# How a Nanobody Meets the Basic, Greasy Face of RecU

## The target surface under the nanobody

The covered surface is mostly helical, edged by short loops and the end of a strand. Oily side chains lie at its centre, with positively charged lysine and arginine side chains around them. It belongs to the Holliday junction resolvase RecU from Eubacteriales, an enzyme that cuts four-way DNA junctions. The binder is a nanobody, a single antibody domain that reaches its target mainly through three loops, CDR1 to CDR3. Residues are numbered sequentially along each chain shown.

Target sequence: MSNKSTGTAFEREFSQMLSDNGFWAHCLSDNRNGQPFDVIAARNGATYVFDCKDCQGDAFLLSRIEENQHNAMTLWSMTGNKQGLFVVRIQETVIIVPHRMLTIMKENGSKQVRYKELLRCGRTFNQWMEHQNKLDKQVTQCR

Starting nanobody, the first reference: QVQLQESGGGLVQPGGSLRLSCAASGTPYSLLEMGWYRQAPGKERELVASITSDGSTKYAESVEGRFTISRDNVKNTLYLQMNSLKPEDTAMYYCRDEIFDSWGQGTQVTVSS

A model of the two together, with the target as the first chain:
């Protein structure tokens, strides 16, 4: 796959999944070597940044979280925004994992996270959307 | 899928003590960063105390030395020991999972003569 757009195929697919669920979403795929995030999206007053990892096999290698990605997500979280998210496609499942969860696992000595563990330490896309809908209702009902 | 339920609130006189509990379910609790927040009427929620997965703690200046956050990774429970309570501590207290951004429903603490 020598086309730059094929290196962003999953990023575009994920961006479309967000758009289909009422997010404004934008894929930053054209500058992949220098981009701190792959997708930025917003809905209902909240903004999210995502890094997409398309995995073959049964394990997500934590070394795939590059130092610049880690640093960018850390700085992003310090701005008062919700933490950055890693979107891992593995075993034909899209699992959204908070940056902080992956950082904790790496600090605890993990070098990889297998599919079943990702399911426990993240949310499938549908679970993540369900949680987002609950957050929207709580804000609206409490105010 | 984290679910959080607080308990232990109530009415107490100034100088008294209470211990709040937060039962967690639905995720590997031992990996979570957890926090207690409070919200007095007409004010924004504020952080009271937080604890990392390895046990490091942070406290708001207004409660340092009086409140102690702790966790029991066997019982999947977060605690807030509140000593030397003041009327200014009156608020709804919330448990929060800092990793997945899940909140409990809250427990009321009222410090009054």
């Amino acid at each position: 796959m020598s086309n730059k757009s094929t290196g962003t195929a999953f990023e575009r697919e994920f961006s479309q999944m967000l758009s289909d669920n009422g997010f404004w979403a934008h894929c930053l795929s054209d500058n992949r070597n220098g981009q701190p995030f792959d997708v930025i999206a917003a809905r209902n007053g909240a903004t999210y940044v995502f890094d997409c990892k398309d995995c073959q096999g049964d394990a997500f290698l934590l070394s795939r979280i590059e130092e610049n990605q880690h640093n960018a997500m850390t700085l992003w979280s310090m701005t008062g925004n919700k933490q950055g998210l890693f979107v891992v496609r593995i075993q034909e499942t899209v699992i959204i994992v908070p940056h902080r969860m992956l950082t904790i696992m790496k600090e605890n000595g993990s070098k990889q996270v297998r599919y079943k563990e990702l399911l426990r330490c993240g949310r499938t896309f549908n679970q993540w959307m369900e949680h987002q809908n609950k957050l929207d209702k709580q804000v609206t009902q409490c105010r | 899928q984290v679910q959080l339920q607080e308990s232990g609130g109530g009415l107490v006189q100034p100088g008294g003590s209470l211990r709040l509990s937060c039962a967690a379910s639905g995720t590997p609790y031992s990996l979570l960063e957890m926090g207690w927040y409070r919200q007095a009427p007409g004010k924004e929620r504020e952080l009271v105390a937080s604890i990392t997965s390895d046990g490091s703690t942070k406290y708001a200046e207004s409660v340092e030395g009086r409140f102690t956050i702790s966790r029991d990774n066997v019982k999947n429970t977060l605690y807030l020991q509140m000593n030397s309570l003041k009327p200014e501590d009156t608020a709804m207290y919330y448990c929060r999972d800092e990793i997945f951004d899940s909140w409990g429903q809250g427990t009321q603490v009222t410090v009054s003569s």

Structures and outcomes alike are computed, not measured: each effect comes from comparing how a structure prediction model scores the interfaces.

In the starting model, two binder acids pair with target bases: Glu33 in CDR1 with Arg100, and Asp101 in CDR3 with Lys82. Between them, binder Leu31, Ile99 and Phe100 cover target Met101, and the two CDR3 residues also reach Pro98. Binder Thr27 uses its side chain to hydrogen-bond to the backbone of target Arg120.

## The tip of CDR3 and the edge of CDR2

What does the Ile99Phe mutant do, putting an aromatic ring at the tip of CDR3?

Result: It ranks worse, and the reference stays as it is. Ile99 packs on target Pro98, Arg100 and Met101, and its backbone hydrogen-bonds to Gln83. Phe99 keeps Pro98 but trades the rest for Gly122 and Arg123, in a shifted pose. The larger ring probably suits this spot poorly.

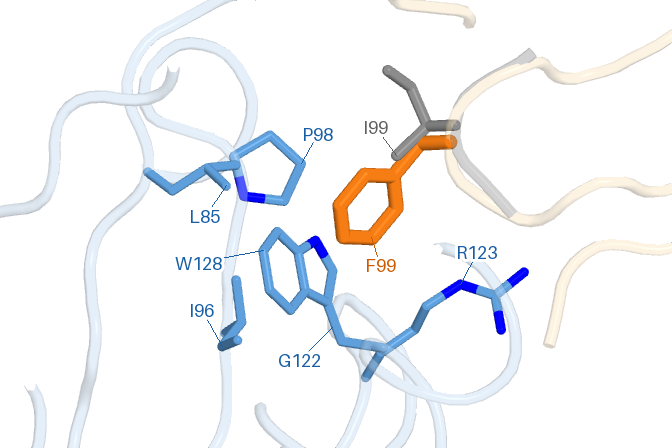
Ile99Phe, with the old side chain in gray, the new one in orange and target residues, including Pro98, Gly122 and Arg123, in blue; the old binder is laid onto the new pose. Here and below, any dashes link polar atoms that lie close in one sampled model; the text follows the consensus of the predictions, so the two can differ.

What if Ile99Asp is combined with Ser53Trp, a substitution in CDR2?

Result: The double mutant ranks far worse and is not kept. The model finds no placement it trusts, so the new contacts cannot be read. Ser53 only grazes Ile104 in the reference, whereas Ile99 is central. A charged aspartate probably fits badly among oily neighbours, but the pair does not show which substitution does the harm.

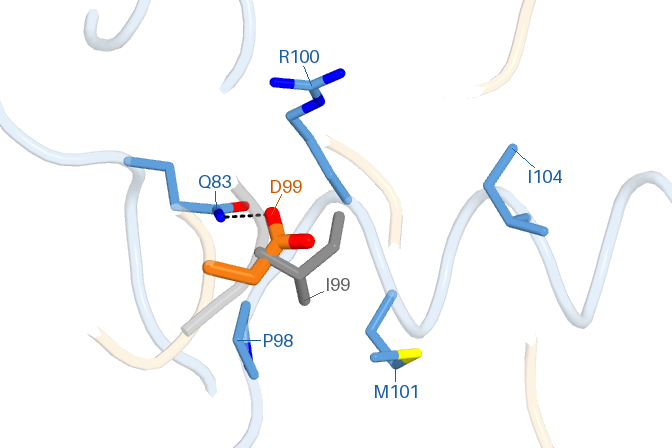
Ile99Asp near target Gln83, Pro98, Arg100, Met101 and Ile104.

Can the same CDR3 position take a proline, in the Ile99Pro mutant?

Result: The substitution is predicted to be tolerated, ranking about level with the reference, which is retained. Pro99 still packs on Pro98 and Met101, but the hydrogen bond to Gln83 and the Arg100 contact disappear, and neighbouring Phe100 loses Pro98. Such losses would suggest a penalty, so the contacts do not explain the result; proline at least remains compact and nonpolar.

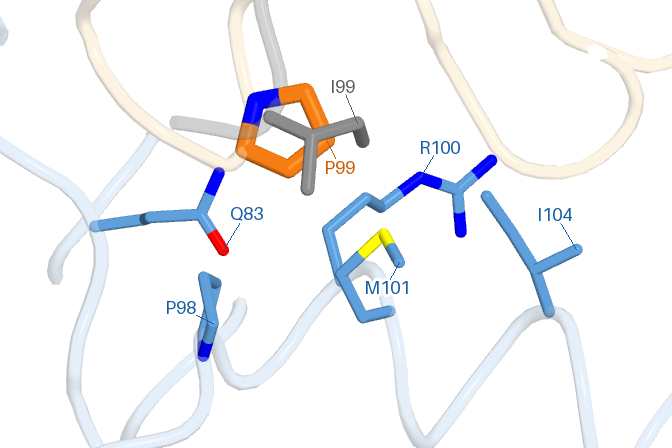
Ile99Pro near target Gln83, Pro98, Arg100 and Met101.

How does Ser53Trp in CDR2 fare alongside Glu98Pro in CDR3?

Result: This mutant is predicted to be strongly damaging, and the reference is unchanged. Again no reliable pose emerges. Both original residues sit at the margin, Ser53 brushing Ile104 and Glu98 brushing Gln83, so little contact was there to lose. Tryptophan's bulk may crowd the helix, though proline could equally be responsible.

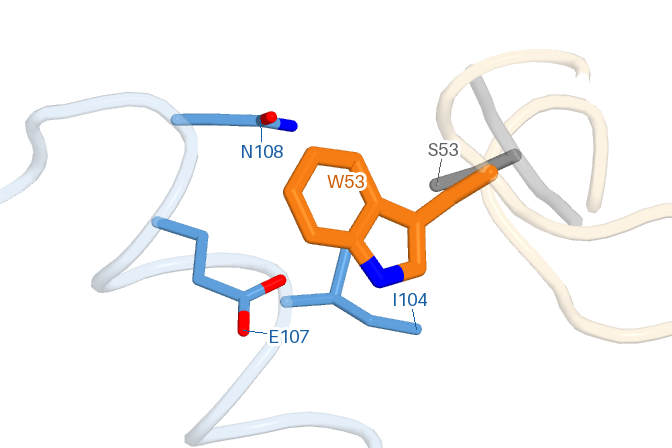
Ser53Trp near target Ile104, Glu107 and Asn108, with the variant laid onto the earlier design's pose.

What happens when CDR3 carries both Ile99Val and Asp101Gln?

Result: Together they are predicted to diminish binding greatly, so neither is carried forward. The modelled complex loses its dependable pose. Valine is only a slightly smaller oily side chain, while glutamine gives up the negative charge that pairs with Lys82. Losing that charge is the likelier problem, but the pair leaves this unproven.

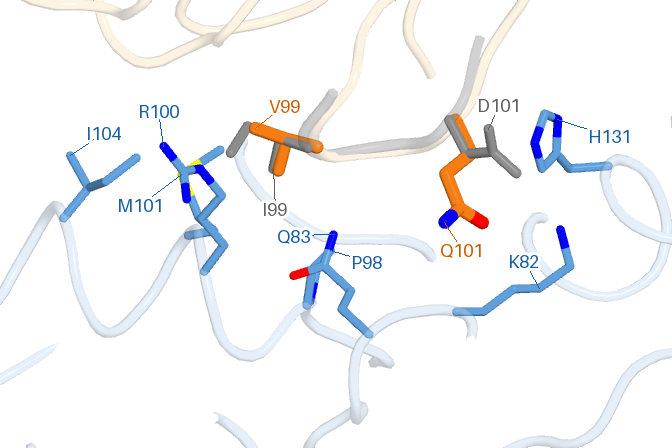
Ile99Val and Asp101Gln near target Lys82, Gln83, Pro98, Arg100 and Met101.

And if Asp101 becomes proline while Ser53 in CDR2 becomes glycine?

Result: The Ser53Gly, Asp101Pro mutant ranks far worse, leaving the reference in place. No trustworthy interface is predicted. Ser53Gly removes a small side chain with a marginal contact; Asp101Pro removes the partner of Lys82. The lost charge pair offers a plausible reason, without clearing the glycine.

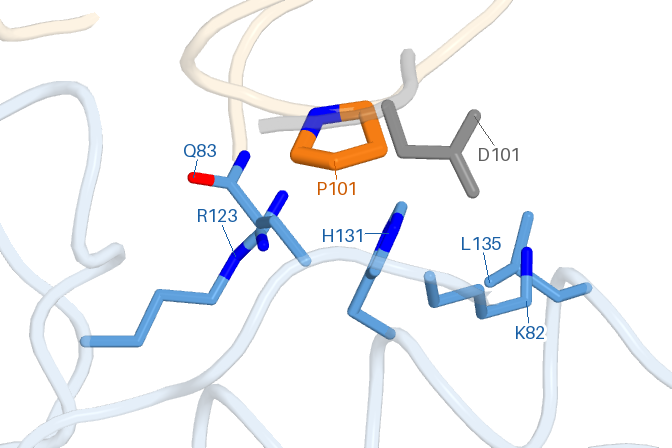
Asp101Pro near target Lys82, Gln83, Arg123 and His131, with the variant laid onto the earlier design's pose.

Does reversing the charge next to the CDR3 tip matter, as in Glu98Arg?

Result: It makes no real difference to the ranking, and the reference is kept. Residue 98 grazes target Gln83 both before and after. With so little contact, the sign of its charge probably counts for little here.

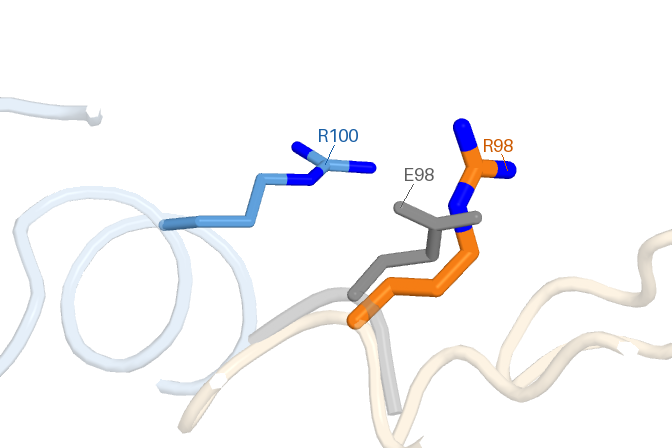
Glu98Arg near target Arg100.

What about Ile99Met with Asp101Asn, both in CDR3?

Result: The mutant is predicted to bind far worse, and it is dropped. Its pose is too uncertain to interpret. Methionine stays oily but is longer and more flexible than isoleucine; asparagine is close to aspartate in size but uncharged. The missing charge opposite Lys82 may weigh most, though the two effects remain entangled.

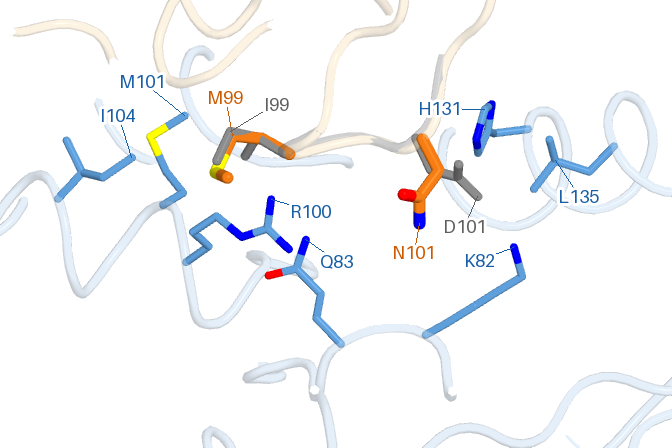
Ile99Met and Asp101Asn near target Lys82, Gln83, Arg100, Met101 and His131, with the variant laid onto the earlier design's pose.

Can the two oily CDR3 neighbours change together, as Ile99Tyr and Phe100Gln?

Result: This pair is predicted to be severely damaging, and the reference survives. Phe100 packs on Pro98, Met101, Cys121, Gly122 and Arg123, and its backbone hydrogen-bonds to Arg123 and His131. None of this can be traced in the mutant, which has no reliable pose. Polar glutamine is probably a poor substitute for a buried ring, but tyrosine may contribute.

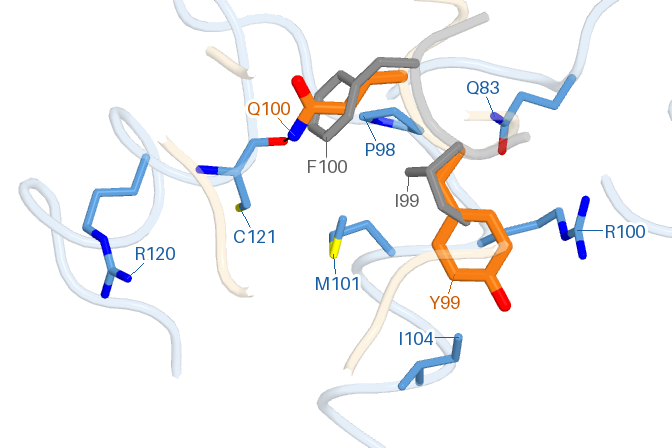
Ile99Tyr and Phe100Gln near target Gln83, Pro98, Arg100, Met101 and Cys121.

What follows from Phe100Thr with Asp101Tyr, one step further along CDR3?

Result: The mutant ranks far worse and is set aside. Threonine is smaller and more polar than phenylalanine, and tyrosine lacks the charge that meets Lys82. Either change could weaken the interface; without a dependable pose, their shares cannot be separated.

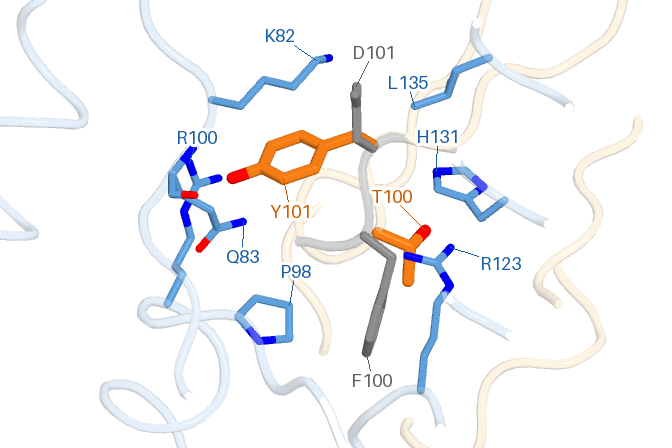
Phe100Thr and Asp101Tyr near target Lys82, Pro98, Arg100, Arg123 and His131, with the variant laid onto the earlier design's pose.

## The far end of CDR3

What does one extra carbon do at position 101, in the Asp101Glu mutant?

Result: It ranks better, so Glu101 enters the reference. The salt bridge with Lys82 persists, and in CDR1 the backbone of Thr27 gains a hydrogen bond to Arg120. Glutamate keeps the charge on a longer side chain, which may suit the lysine better.

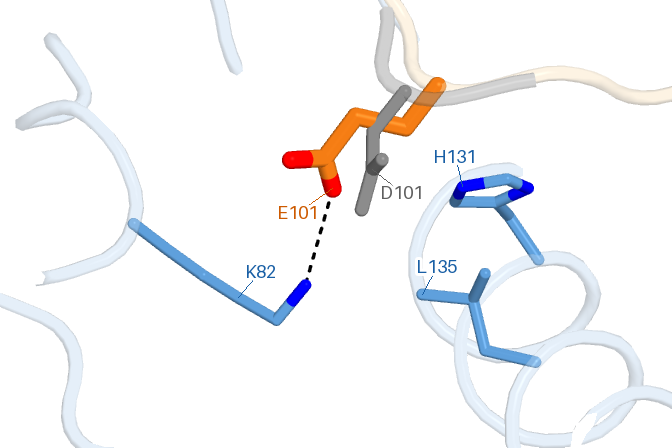
Asp101Glu near target Lys82, His131 and Leu135.

Would an acid also suit the next position, in Ser102Asp?

Result: The substitution is predicted to be damaging, and Ser102 stays. The serine's hydrogen bond to target Arg123 becomes a salt bridge, yet Gln1 loses its hydrogen bond to Arg123 and Thr27 loses its backbone bond to Arg120. The added charge attraction apparently does not make up for these losses.

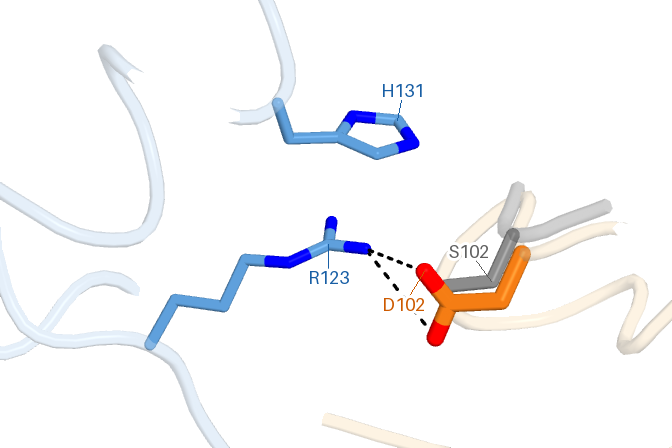
Ser102Asp near target Arg123 and His131.

## CDR1 and its neighbour in CDR3

What does an aromatic ring do in CDR1, in the Leu31Phe mutant?

Result: It is predicted to be neutral, and the reference keeps Leu31. Both side chains pack on Met101 and Ile104; phenylalanine adds Met105, and the side chain of Thr27 gains a hydrogen bond to the backbone of Arg120. The extra contacts bring no predicted gain, and the contacts alone do not say why.

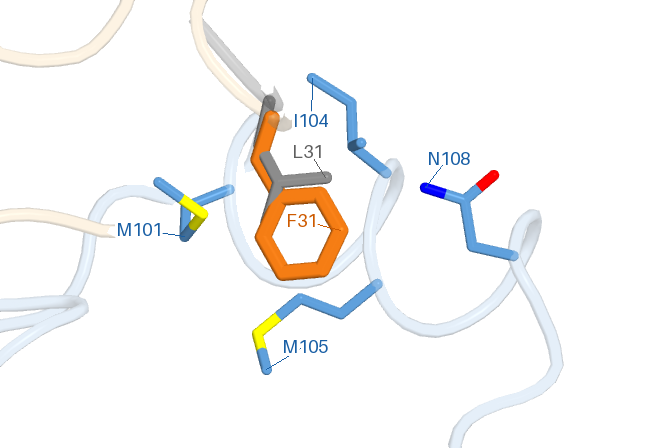
Leu31Phe near target Met101, Ile104, Met105 and Asn108.

What if CDR1 takes Leu31Tyr while CDR3 takes Phe100Leu?

Result: The double mutant is predicted to bind better, and both substitutions join the reference. Tyr31 keeps Met101 and Ile104 and adds Met105 and Asn108. Leu100 keeps Pro98, Met101 and Cys121 but gives up Gly122, Arg123 packing and the backbone bond to His131. Tyrosine, both aromatic and polar, may suit the mixed helix surface, but the gain belongs to the pair.

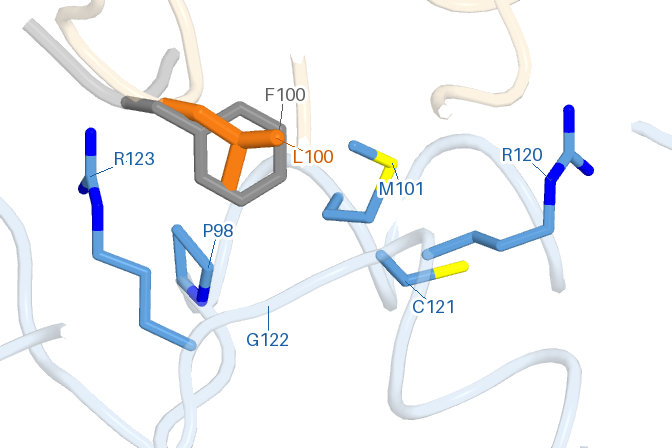
Phe100Leu near target Pro98, Met101, Cys121, Gly122 and Arg123.

Can CDR1 residues outside the main contact area matter, as in Tyr29Ile with Ser30Met?

Result: Together they are predicted to boost binding, and both are carried forward. Ile29, like Tyr29, makes no steady target contact, and Met30 merely skims Ile104 and Asn108. The larger change is at Gln1, whose backbone now bonds with the backbones of Arg120 and Gly122, and which regains a hydrogen bond to Arg123. Thr27 and Pro28 lose some contacts. The benefit may be indirect, and it cannot be divided between the two.

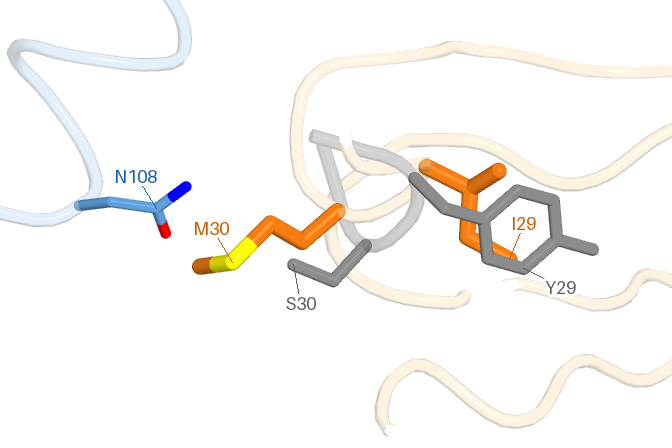
Tyr29Ile and Ser30Met near target Asn108.

How does Pro28Leu in CDR1 behave together with Ser102Asn in CDR3?

Result: The mutant ranks far worse, and the reference is unaltered. Pro28 packs on Arg120, while Leu28 has no steady contact. Asn102 keeps the hydrogen bond to Arg123, but Gln1 loses all its bonds to Arg120, Gly122 and Arg123. New packing by Tyr31, Leu32 and Leu100 does not compensate. The lost proline contact hints at position 28, without proving it.

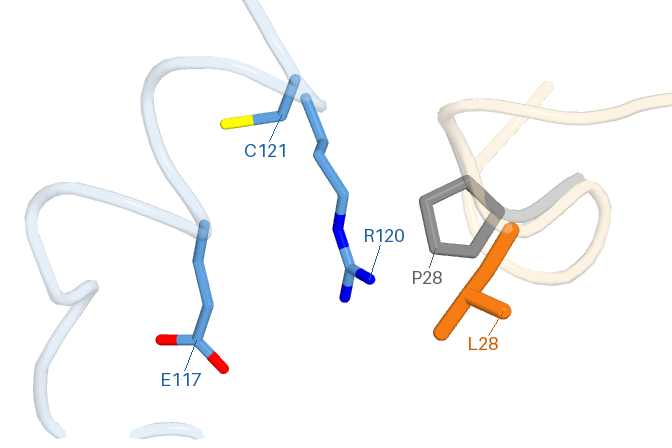
Pro28Leu near target Glu117, Arg120 and Cys121.

## The oily pair and the acid of CDR3

What if the CDR3 tip becomes Ile99Leu with Leu100Phe?

Result: The pair is predicted to bind worse, so Ile99 and Leu100 remain. Leu99 repeats every contact of Ile99. Phe100 adds Gly122, Arg123 and a backbone bond to His131, but Thr27 loses its bonds to Arg120 and Pro28 loses its packing there. The larger ring may disturb the CDR1 side, though the pair does not isolate it.

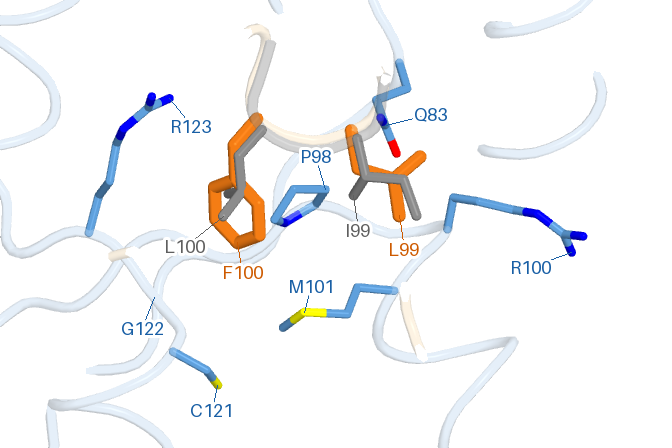
Ile99Leu and Leu100Phe near target Gln83, Pro98, Arg100, Met101, Gly122 and Arg123.

Can a small polar residue replace the acid, in Glu101Thr?

Result: This single substitution is predicted to be strongly damaging, and Glu101 stays. The salt bridge with Lys82 vanishes. Thr101 instead hydrogen-bonds to His131 through both backbone and side chain, while Thr27 loses its backbone pairing with Arg120. Hydrogen bonds evidently do not replace the charge pair in the model.

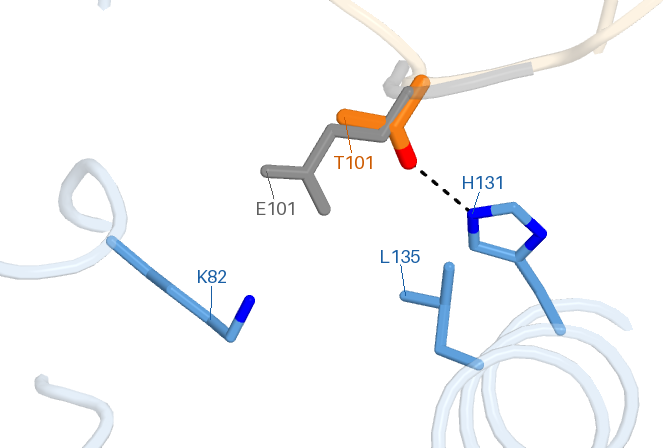
Glu101Thr near target Lys82, His131 and Leu135.

## What this surface wants from a binder

The overall best is the reference holding Tyr29Ile, Ser30Met, Leu31Tyr, Phe100Leu and Asp101Glu. It ranks far better than the starting nanobody.

Final nanobody: QVQLQESGGGLVQPGGSLRLSCAASGTPIMYLEMGWYRQAPGKERELVASITSDGSTKYAESVEGRFTISRDNVKNTLYLQMNSLKPEDTAMYYCRDEILESWGQGTQVTVSS

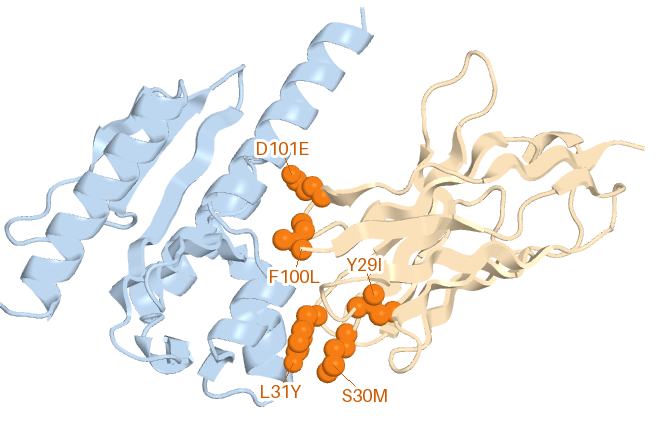
The whole final complex, target in pale blue and binder in pale orange, with the side chains that differ from the start as orange spheres.

The clearest preference is for an acid at binder position 101, facing target Lys82. Glutamate ranks above aspartate, threonine alone is strongly damaging, and every pair that removes the charge fares far worse. Glu33 makes a similar pairing with Arg100, but its replacement is untested.

At position 99, the predictions favor a compact, nonpolar side chain over Pro98 and Met101. Isoleucine serves well, proline is tolerated and phenylalanine ranks worse; the other replacements appear only in pairs. Position 100 also looks suited to an oily residue. Leucine is in the best design, but it arrives with Tyr31, and polar replacements are tried only in pairs that fail badly in the model.

In CDR1, position 31 accepts leucine or phenylalanine equally, and tyrosine belongs to a favorable pair. Pro28 seems worth keeping beside Arg120, with some doubt, as its leucine replacement comes with a second change. Ile29 and Met30 are favored together, perhaps by helping Gln1 settle against Arg120, Gly122 and Arg123.

Serine at 102 is favored over aspartate opposite Arg123, so adding an acid beside a base is not always predicted to help. Position 98 tolerates either charge. At 53, tryptophan looks risky, but neither it nor glycine is tested alone.

Overall, the predictions favor acids placed precisely against Lys82 and Arg100, modest oily side chains between them, and a CDR1 that stays close to Arg120. They advise against removing the charge at 101 or placing a bulky ring at 99.